Mutating a minibinder against a Geobacteraceae DUF2288 protein

The target is a DUF2288 domain-containing protein from Geobacteraceae. Its binding site is a largely helical surface bordered by strand and loop residues.

Target sequence: MSAIKEELATKIDSTDWLSLRAHLERGGVIIVDPMLDLAEVGAAVANDEVKTVERWLLSGLLSKPSAEQIQAWDAESGKSFLCLIVSPYVLAQEERPVKG

Starting minibinder, 79 residues: SSEFENHFKRVMKMFKEFRKKAVKYLKKAKKKGKRPSKKELKAFGEKKAEKYRKKYDIEDEEFAEFLYEHLKKILDELN

Folding the sequences together gives this model.
């Protein structure tokens, strides 16, 4: 595990959708599929690992929020994400549903 | 701007163009009462991958397969 990945893992925080939604206007939100390790993705972005990120983008494991996703998340109560800032991007990964 | 940012922008622009062409292709087929076969969908993805690899500087060996998967998602949205 790289030192950068370990450092980034300590900076992952939970954020509600409404707070994350406010960042969409800057276009810096990247959605990370639940099957990926968020810290690993952050490290790849920080280290300019272009081929690795290309594969994730092409496969849809990294994406920009779609209008359909935004609409669905706007309708969900208590929607939250694990978030990691790798400036200027906010990497956001859906958390498991809140029981309730 | 980093090399990641430049490449990210190219890939996003590629997907925007691909979606535009895919929607047009799928809607034309629907008007004719046809659902494209798996083989036809793959051929569309392969043709676009060949064109877009050069246009958008995309090197991934599985690019055509990823476009096919995206095309299937677009087809589901249109149904």
């Amino acid at each position: 595990m790289s030192a950068i990945k370990e450092e980034l893992a300590t900076k992952i925080d939970s954020t509600d959708w409404l707070s994350l939604r406010a960042h969409l206007e800057r276009g810096g939100v990247i959605i990370v599929d639940p099957m990926l390790d968020l810290a690993e993705v952050g490290a790849a972005v920080a280290n300019d690992e272009v081929k690795t990120v290309e594969r994730w983008l092409l496969s849809g494991l990294l994406s920009k929020p779609s209008a359909e996703q935004i609409q669905a998340w706007d309708a969900e109560s208590g929607k939250s994400f694990l978030c990691l800032i790798v400036s200027p991007y906010v990497l956001a990964q859906e958390e498991r549903p809140v029981k309730g | 701007s980093s090399e990641f940012e430049n490449h990210f922008k190219r890939v996003m622009k590629m997907f925007k163009e691909f979606r535009k062409k895919a929607v047009k292709y799928l809607k034309k087929a629907k008007k004719k009462g046809k659902r494209p076969s798996k083989k036809e969908l793959k051929a569309f993805g392969e043709k676009k991958a060949e064109k877009y690899r050069k246009k958008y500087d995309i090197e991934d060996e599985e690019f055509a397969e990823f476009l096919y998967e995206h095309l299937k998602k677009i087809l589901d949205e249109l149904n």

All structures and binding effects described here are predicted by computation, and none has been measured.

On the target, I30, V45, V50, V53, L57 and Y89 form a hydrophobic patch that continues to L58, with charged D48, E54, R55 and K64 around it. The binder lays helix 1 across this patch, while a loop and helix 3 meet the target around E54, R55 and L58. Each trial mutates the current lead, initially the starting design, and is compared with it.

Trial 1 makes F8Y in helix 1 and E59K in the loop, and the modelled interaction gets stronger. The tyrosine keeps the old ring's contacts with target I30, L57 and Y89, but not K64. The lysine gives up a salt bridge to target K51 and retains the backbone hydrogen bond to E54. These contacts do not explain the gain, and neither mutation can be credited alone. Both are carried forward into the current lead.

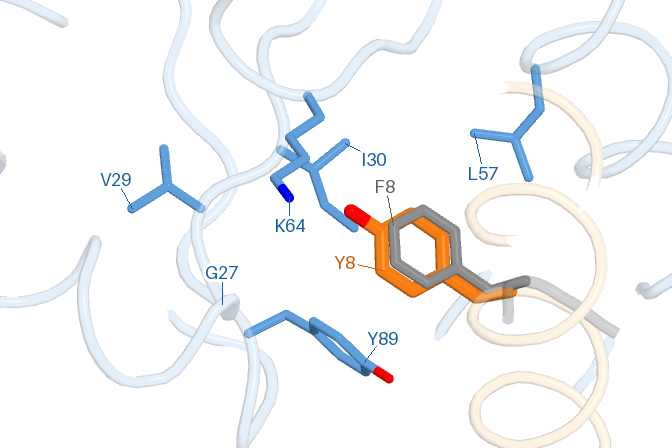
F8Y beside target I30, L57, K64 and Y89, with the old side chain gray, the new one orange and target residues blue. Only one of the repeated predictions is pictured each time, with dashes for its possible hydrogen bonds; the text counts only contacts that most of the models share.

Trial 2 pairs D60E in the loop with F66I in helix 3. The modelled interaction becomes much weaker. Glutamate preserves the salt bridge to target R55 but no longer nestles against that residue. Isoleucine reaches only target L58, whereas phenylalanine also covers R55 and S59. Looser packing around the arginine may be the cost.

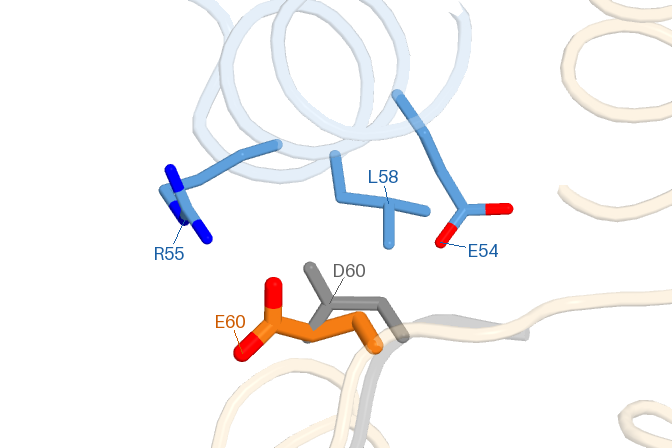
D60E with target E54, R55 and L58.

Trial 3, the loop mutations I58K and D60E, leaves the modelled interaction far weaker. In the current lead, binder I58 grazes target E54 and L58, and binder D60 pairs with target R55. The variant cannot be placed reliably on the target, so its contacts and the cause of the loss are uncertain.

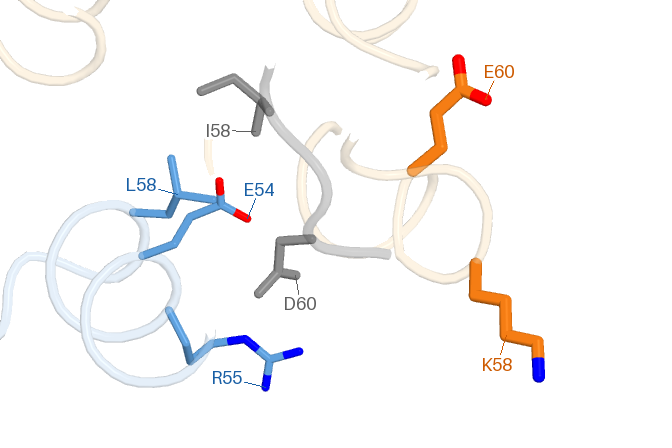
D60E and I58K near target E54, R55 and L58, with the variant laid onto the earlier design's pose.

Trial 4 introduces E5L in helix 1 and F66Y, with little change in the modelled interaction. Leucine adds target P88 to the existing Y89 contact, and binder I58 settles against target L58. Tyrosine keeps target L58 and S59, but both it and binder D60 lose packing against target R55. Gains and losses may cancel, and the current lead stays.

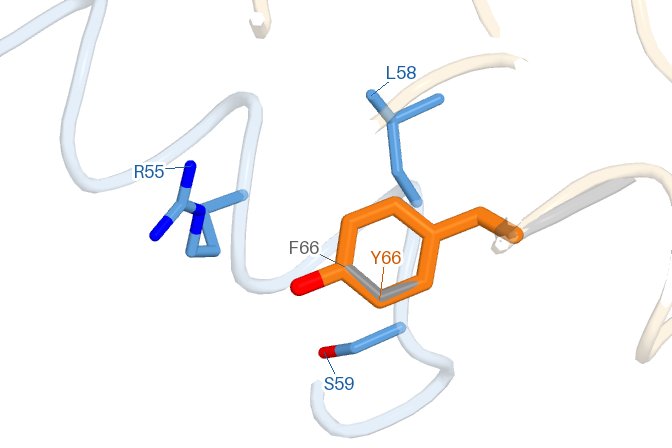
F66Y with target R55, L58 and S59.

In trial 5, M12Y and F15L in helix 1 weaken the modelled interaction. Tyrosine rests against target K64, which methionine only brushes. Leucine, however, loses the phenylalanine's contact with target L58 and scarcely reaches L57. Position 15 may need the larger side chain to span the gap.

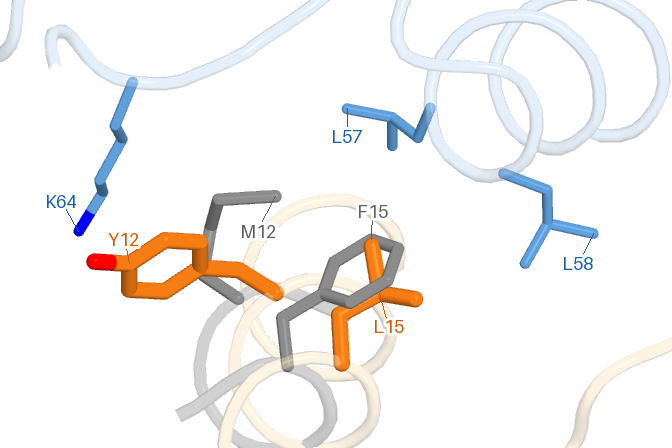
M12Y and F15L beside target L57, L58 and K64.

Trial 6 combines V11I in helix 1 with D60K, and the modelled interaction gets weaker. Isoleucine extends the valine's contact with target L57 to E54 and L58. Lysine keeps only target L58, losing the R55 salt bridge, and the backbone hydrogen bonds from binder positions 59 and 60 to target E54 disappear. A positive charge beside the arginine plausibly unsettles the loop.

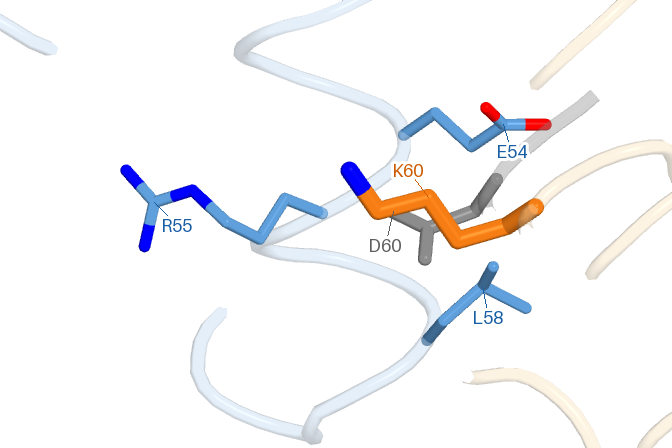
D60K with target E54, R55 and L58.

Trial 7 makes E5R and H7L in helix 1. The modelled interaction gets much stronger. Arginine lies against target Y89 as glutamate does. Histidine touches target V50 and hydrogen-bonds to E54; leucine gives up that bond but contacts V50, V53, E54 and L57. Binder E3 and I58 also gain contacts with target V50 and L58, respectively. A better hydrophobic fit at position 7 is the likely reason, though the arginine's share is not isolated. Both mutations join the current lead.

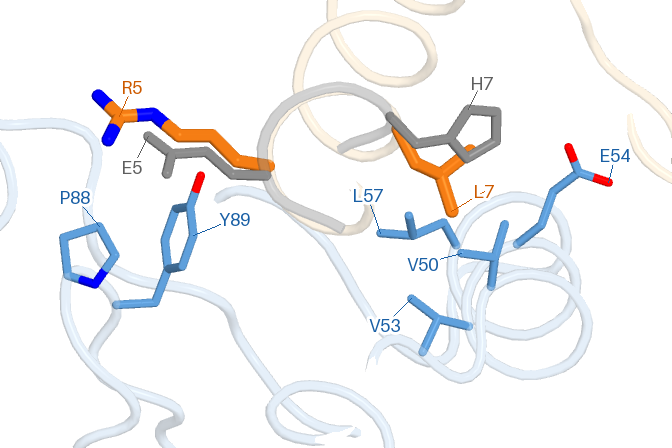
H7L and E5R among target V50, V53, E54, L57 and Y89.

With E3S and V11L in helix 1, trial 8 leaves the modelled interaction about the same. Serine removes a negative charge near target D48, and leucine reaches beyond target L57 to E54 and L58. Binder positions 3 and 7 both lose target V50, perhaps offsetting those changes. Neither mutation is kept.

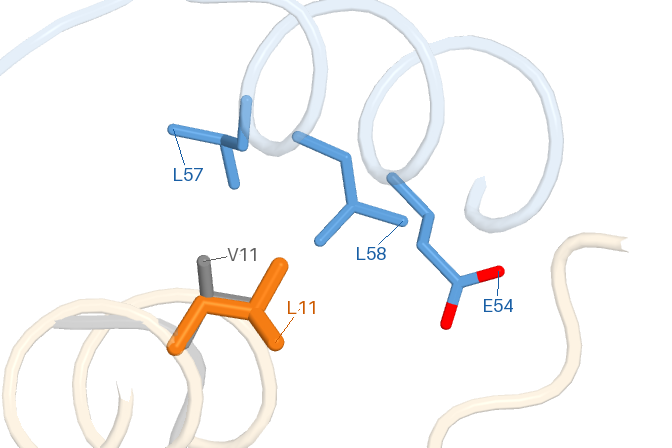
V11L beside target E54, L57 and L58.

Trial 9 tries E3T and Y8M, giving a weaker modelled interaction. Threonine largely withdraws from target D48 and V50, while methionine keeps the tyrosine's partners, target I30, L57 and Y89. Binder F4 loses its backbone hydrogen bond to target D48, and binder R5 and L7 lose target Y89 and V50, respectively. The start of helix 1 seems less well seated.

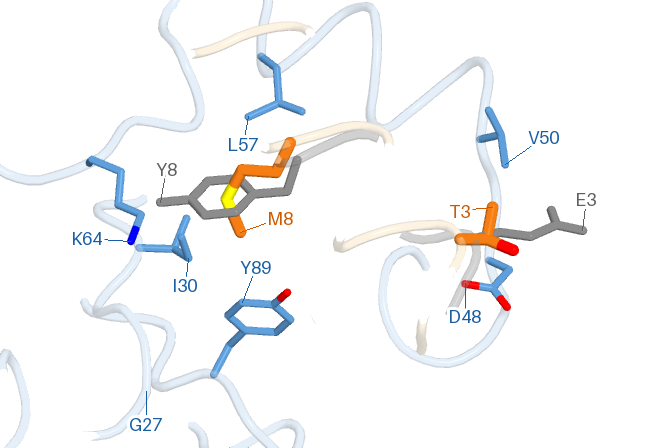
Y8M and E3T with target I30, D48, V50, L57 and Y89.

Trial 10 brings F4V in helix 1 and F63L in helix 3, and the modelled interaction is essentially unchanged. Valine trades target I30, V45 and Y89 for D48 and V50, retaining V53 and the backbone hydrogen bond. Leucine still meets target L58, which binder V11 now touches too. Smaller hydrophobic residues appear tolerated here, but the current lead stands.

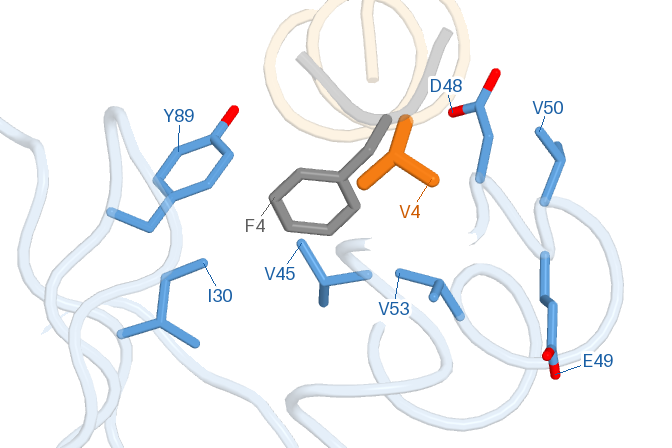
F4V among target I30, V45, D48, V50, V53 and Y89.

In trial 11, L7F and Y8F make the modelled interaction far weaker. Binder position 7 loses target V50 and V53, position 8 loses target Y89, and the backbone hydrogen bond from binder F4 to target D48 goes. A rigid ring may fit poorly beside the two valines, and removing the tyrosine hydroxyl may add to the loss.

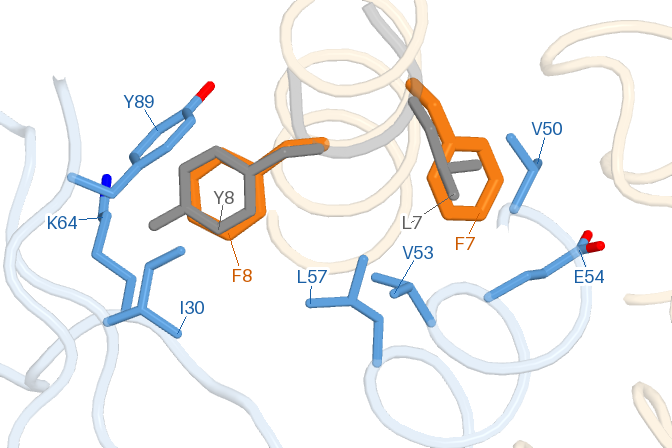
Y8F and L7F with target I30, V50, V53, L57 and Y89.

Trial 12 tests E3K with L7Y. The modelled interaction weakens. Lysine relieves the like-charge pairing with target D48 but loses V50. Tyrosine retains target V50, V53 and L57 while losing E54. The result fits a preference for leucine over rings at position 7, although the lysine could also be responsible.

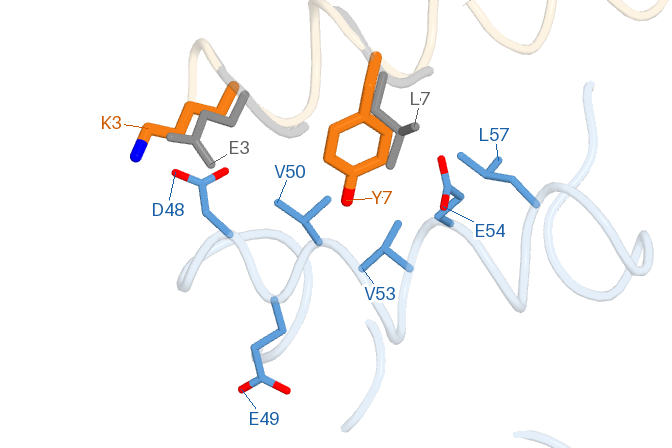
L7Y and E3K near target D48, V50, V53, E54 and L57.

Trial 13 changes the loop with I58V and D60Y, and the modelled interaction comes out weaker. Valine keeps the contact with target L58. Tyrosine still lies against target R55 and L58 and holds the backbone hydrogen bond to E54, but it cannot form the aspartate's salt bridge, a plausible source of the loss.

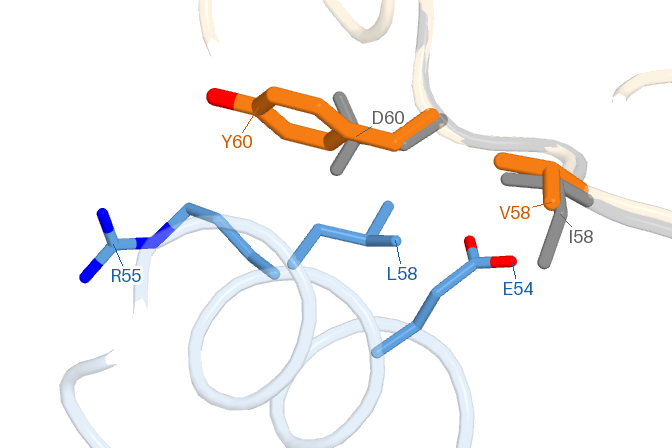
D60Y and I58V beside target E54, R55 and L58.

Trial 14, R5Y with Y8L, also weakens the modelled interaction. The new tyrosine hardly reaches target Y89, where arginine makes contact. Leucine keeps target I30 and Y89 but loses L57, and binder E3 parts from target V50. Leucine may be too short to bridge the patch from position 8.

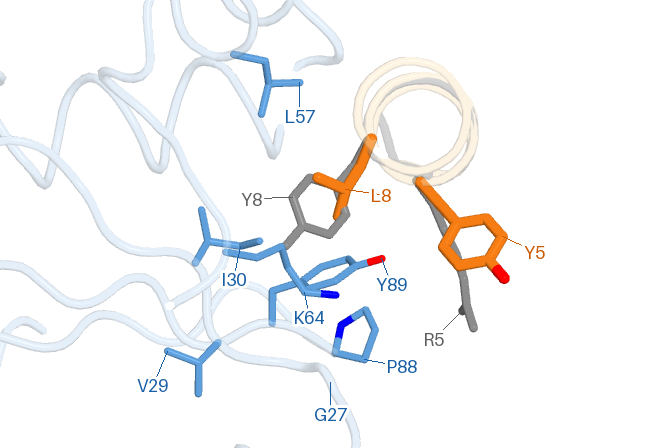
Y8L and R5Y with target I30, L57, P88 and Y89.

Trial 15 makes D57M in the loop and F66M, and the modelled interaction holds roughly steady. Binder position 57 only skims target E54 with either side chain. Methionine at 66 keeps target R55, L58 and S59, suggesting that reach matters more there than aromaticity. The current lead is retained.

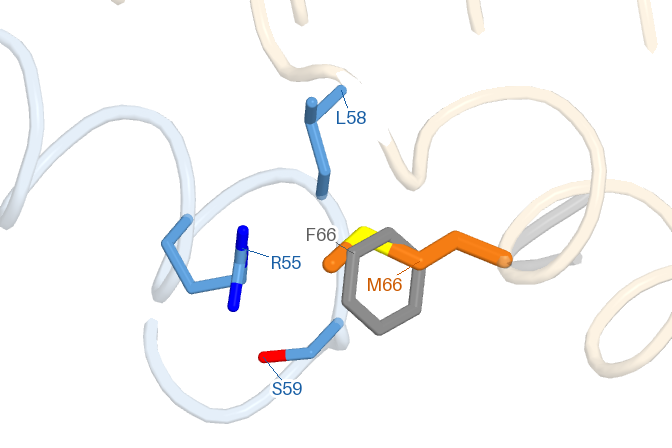
F66M beside target R55, L58 and S59.

In trial 16, V11L and D57L make no appreciable difference to the modelled interaction. Leucine at 11 again adds target E54 and L58, while binder position 57 remains at the fringe. Binder L7 loses target V50 and binder I58 loses target L58, so the added bulk may merely redistribute contacts. Neither mutation is adopted.

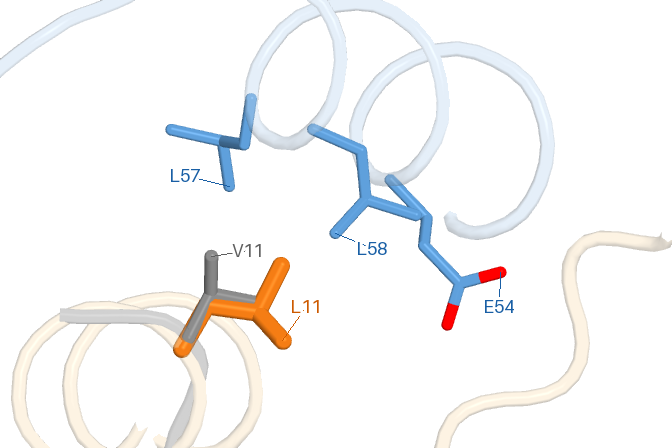
V11L with target E54, L57 and L58.

Trial 17 combines M12I and F63H, leaving the modelled interaction much as it is. Isoleucine makes fuller contact with target K64 than methionine does, and histidine takes the phenylalanine's place against target L58. Both positions seem permissive, and the current lead stays.

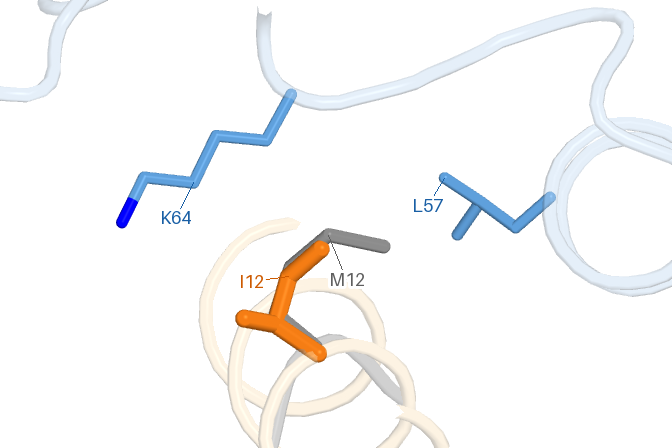
M12I near target L57 and K64.

The best design overall comes from trial 7 and carries E5R, H7L, F8Y and E59K. Its interface is confidently predicted, and its modelled interaction is much stronger than the starting design's.

Final sequence: SSEFRNLYKRVMKMFKEFRKKAVKYLKKAKKKGKRPSKKELKAFGEKKAEKYRKKYDIKDEEFAEFLYEHLKKILDELN

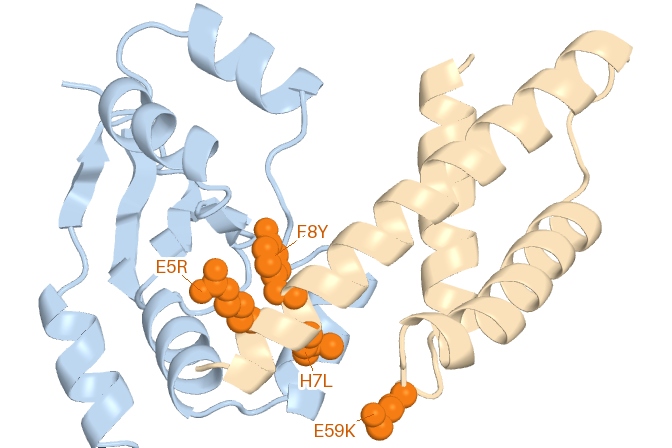
The whole final complex, with the target pale blue, the binder pale orange and side chains that differ from the start as orange spheres.

Because the mutations come in pairs, preferences at single positions are inferences. The predictions favor a binder helix that covers the target's hydrophobic patch, with leucine at 7 against target V50, V53 and L57, and tyrosine at 8 across target I30, L57 and Y89. Supporting these are a hydrophobic residue at 4 whose backbone hydrogen bond to target D48 is intact, arginine at 5, valine or leucine at 11, and phenylalanine at 15 reaching target L58.

In the binder's loop, the predictions favor backbone hydrogen bonds to target E54 and aspartate at 60, which both packs against target R55 and pairs with its charge. Binder positions 58, 63 and 66 surround target L58, with leucine or histidine tolerated at 63 and methionine or tyrosine at 66. The changes to avoid are those that accompany weaker predicted binding, chiefly aromatic rings at 7, replacing the tyrosine at 8, shortening 15 to leucine or 66 to isoleucine, and replacing the aspartate at 60, even with glutamate.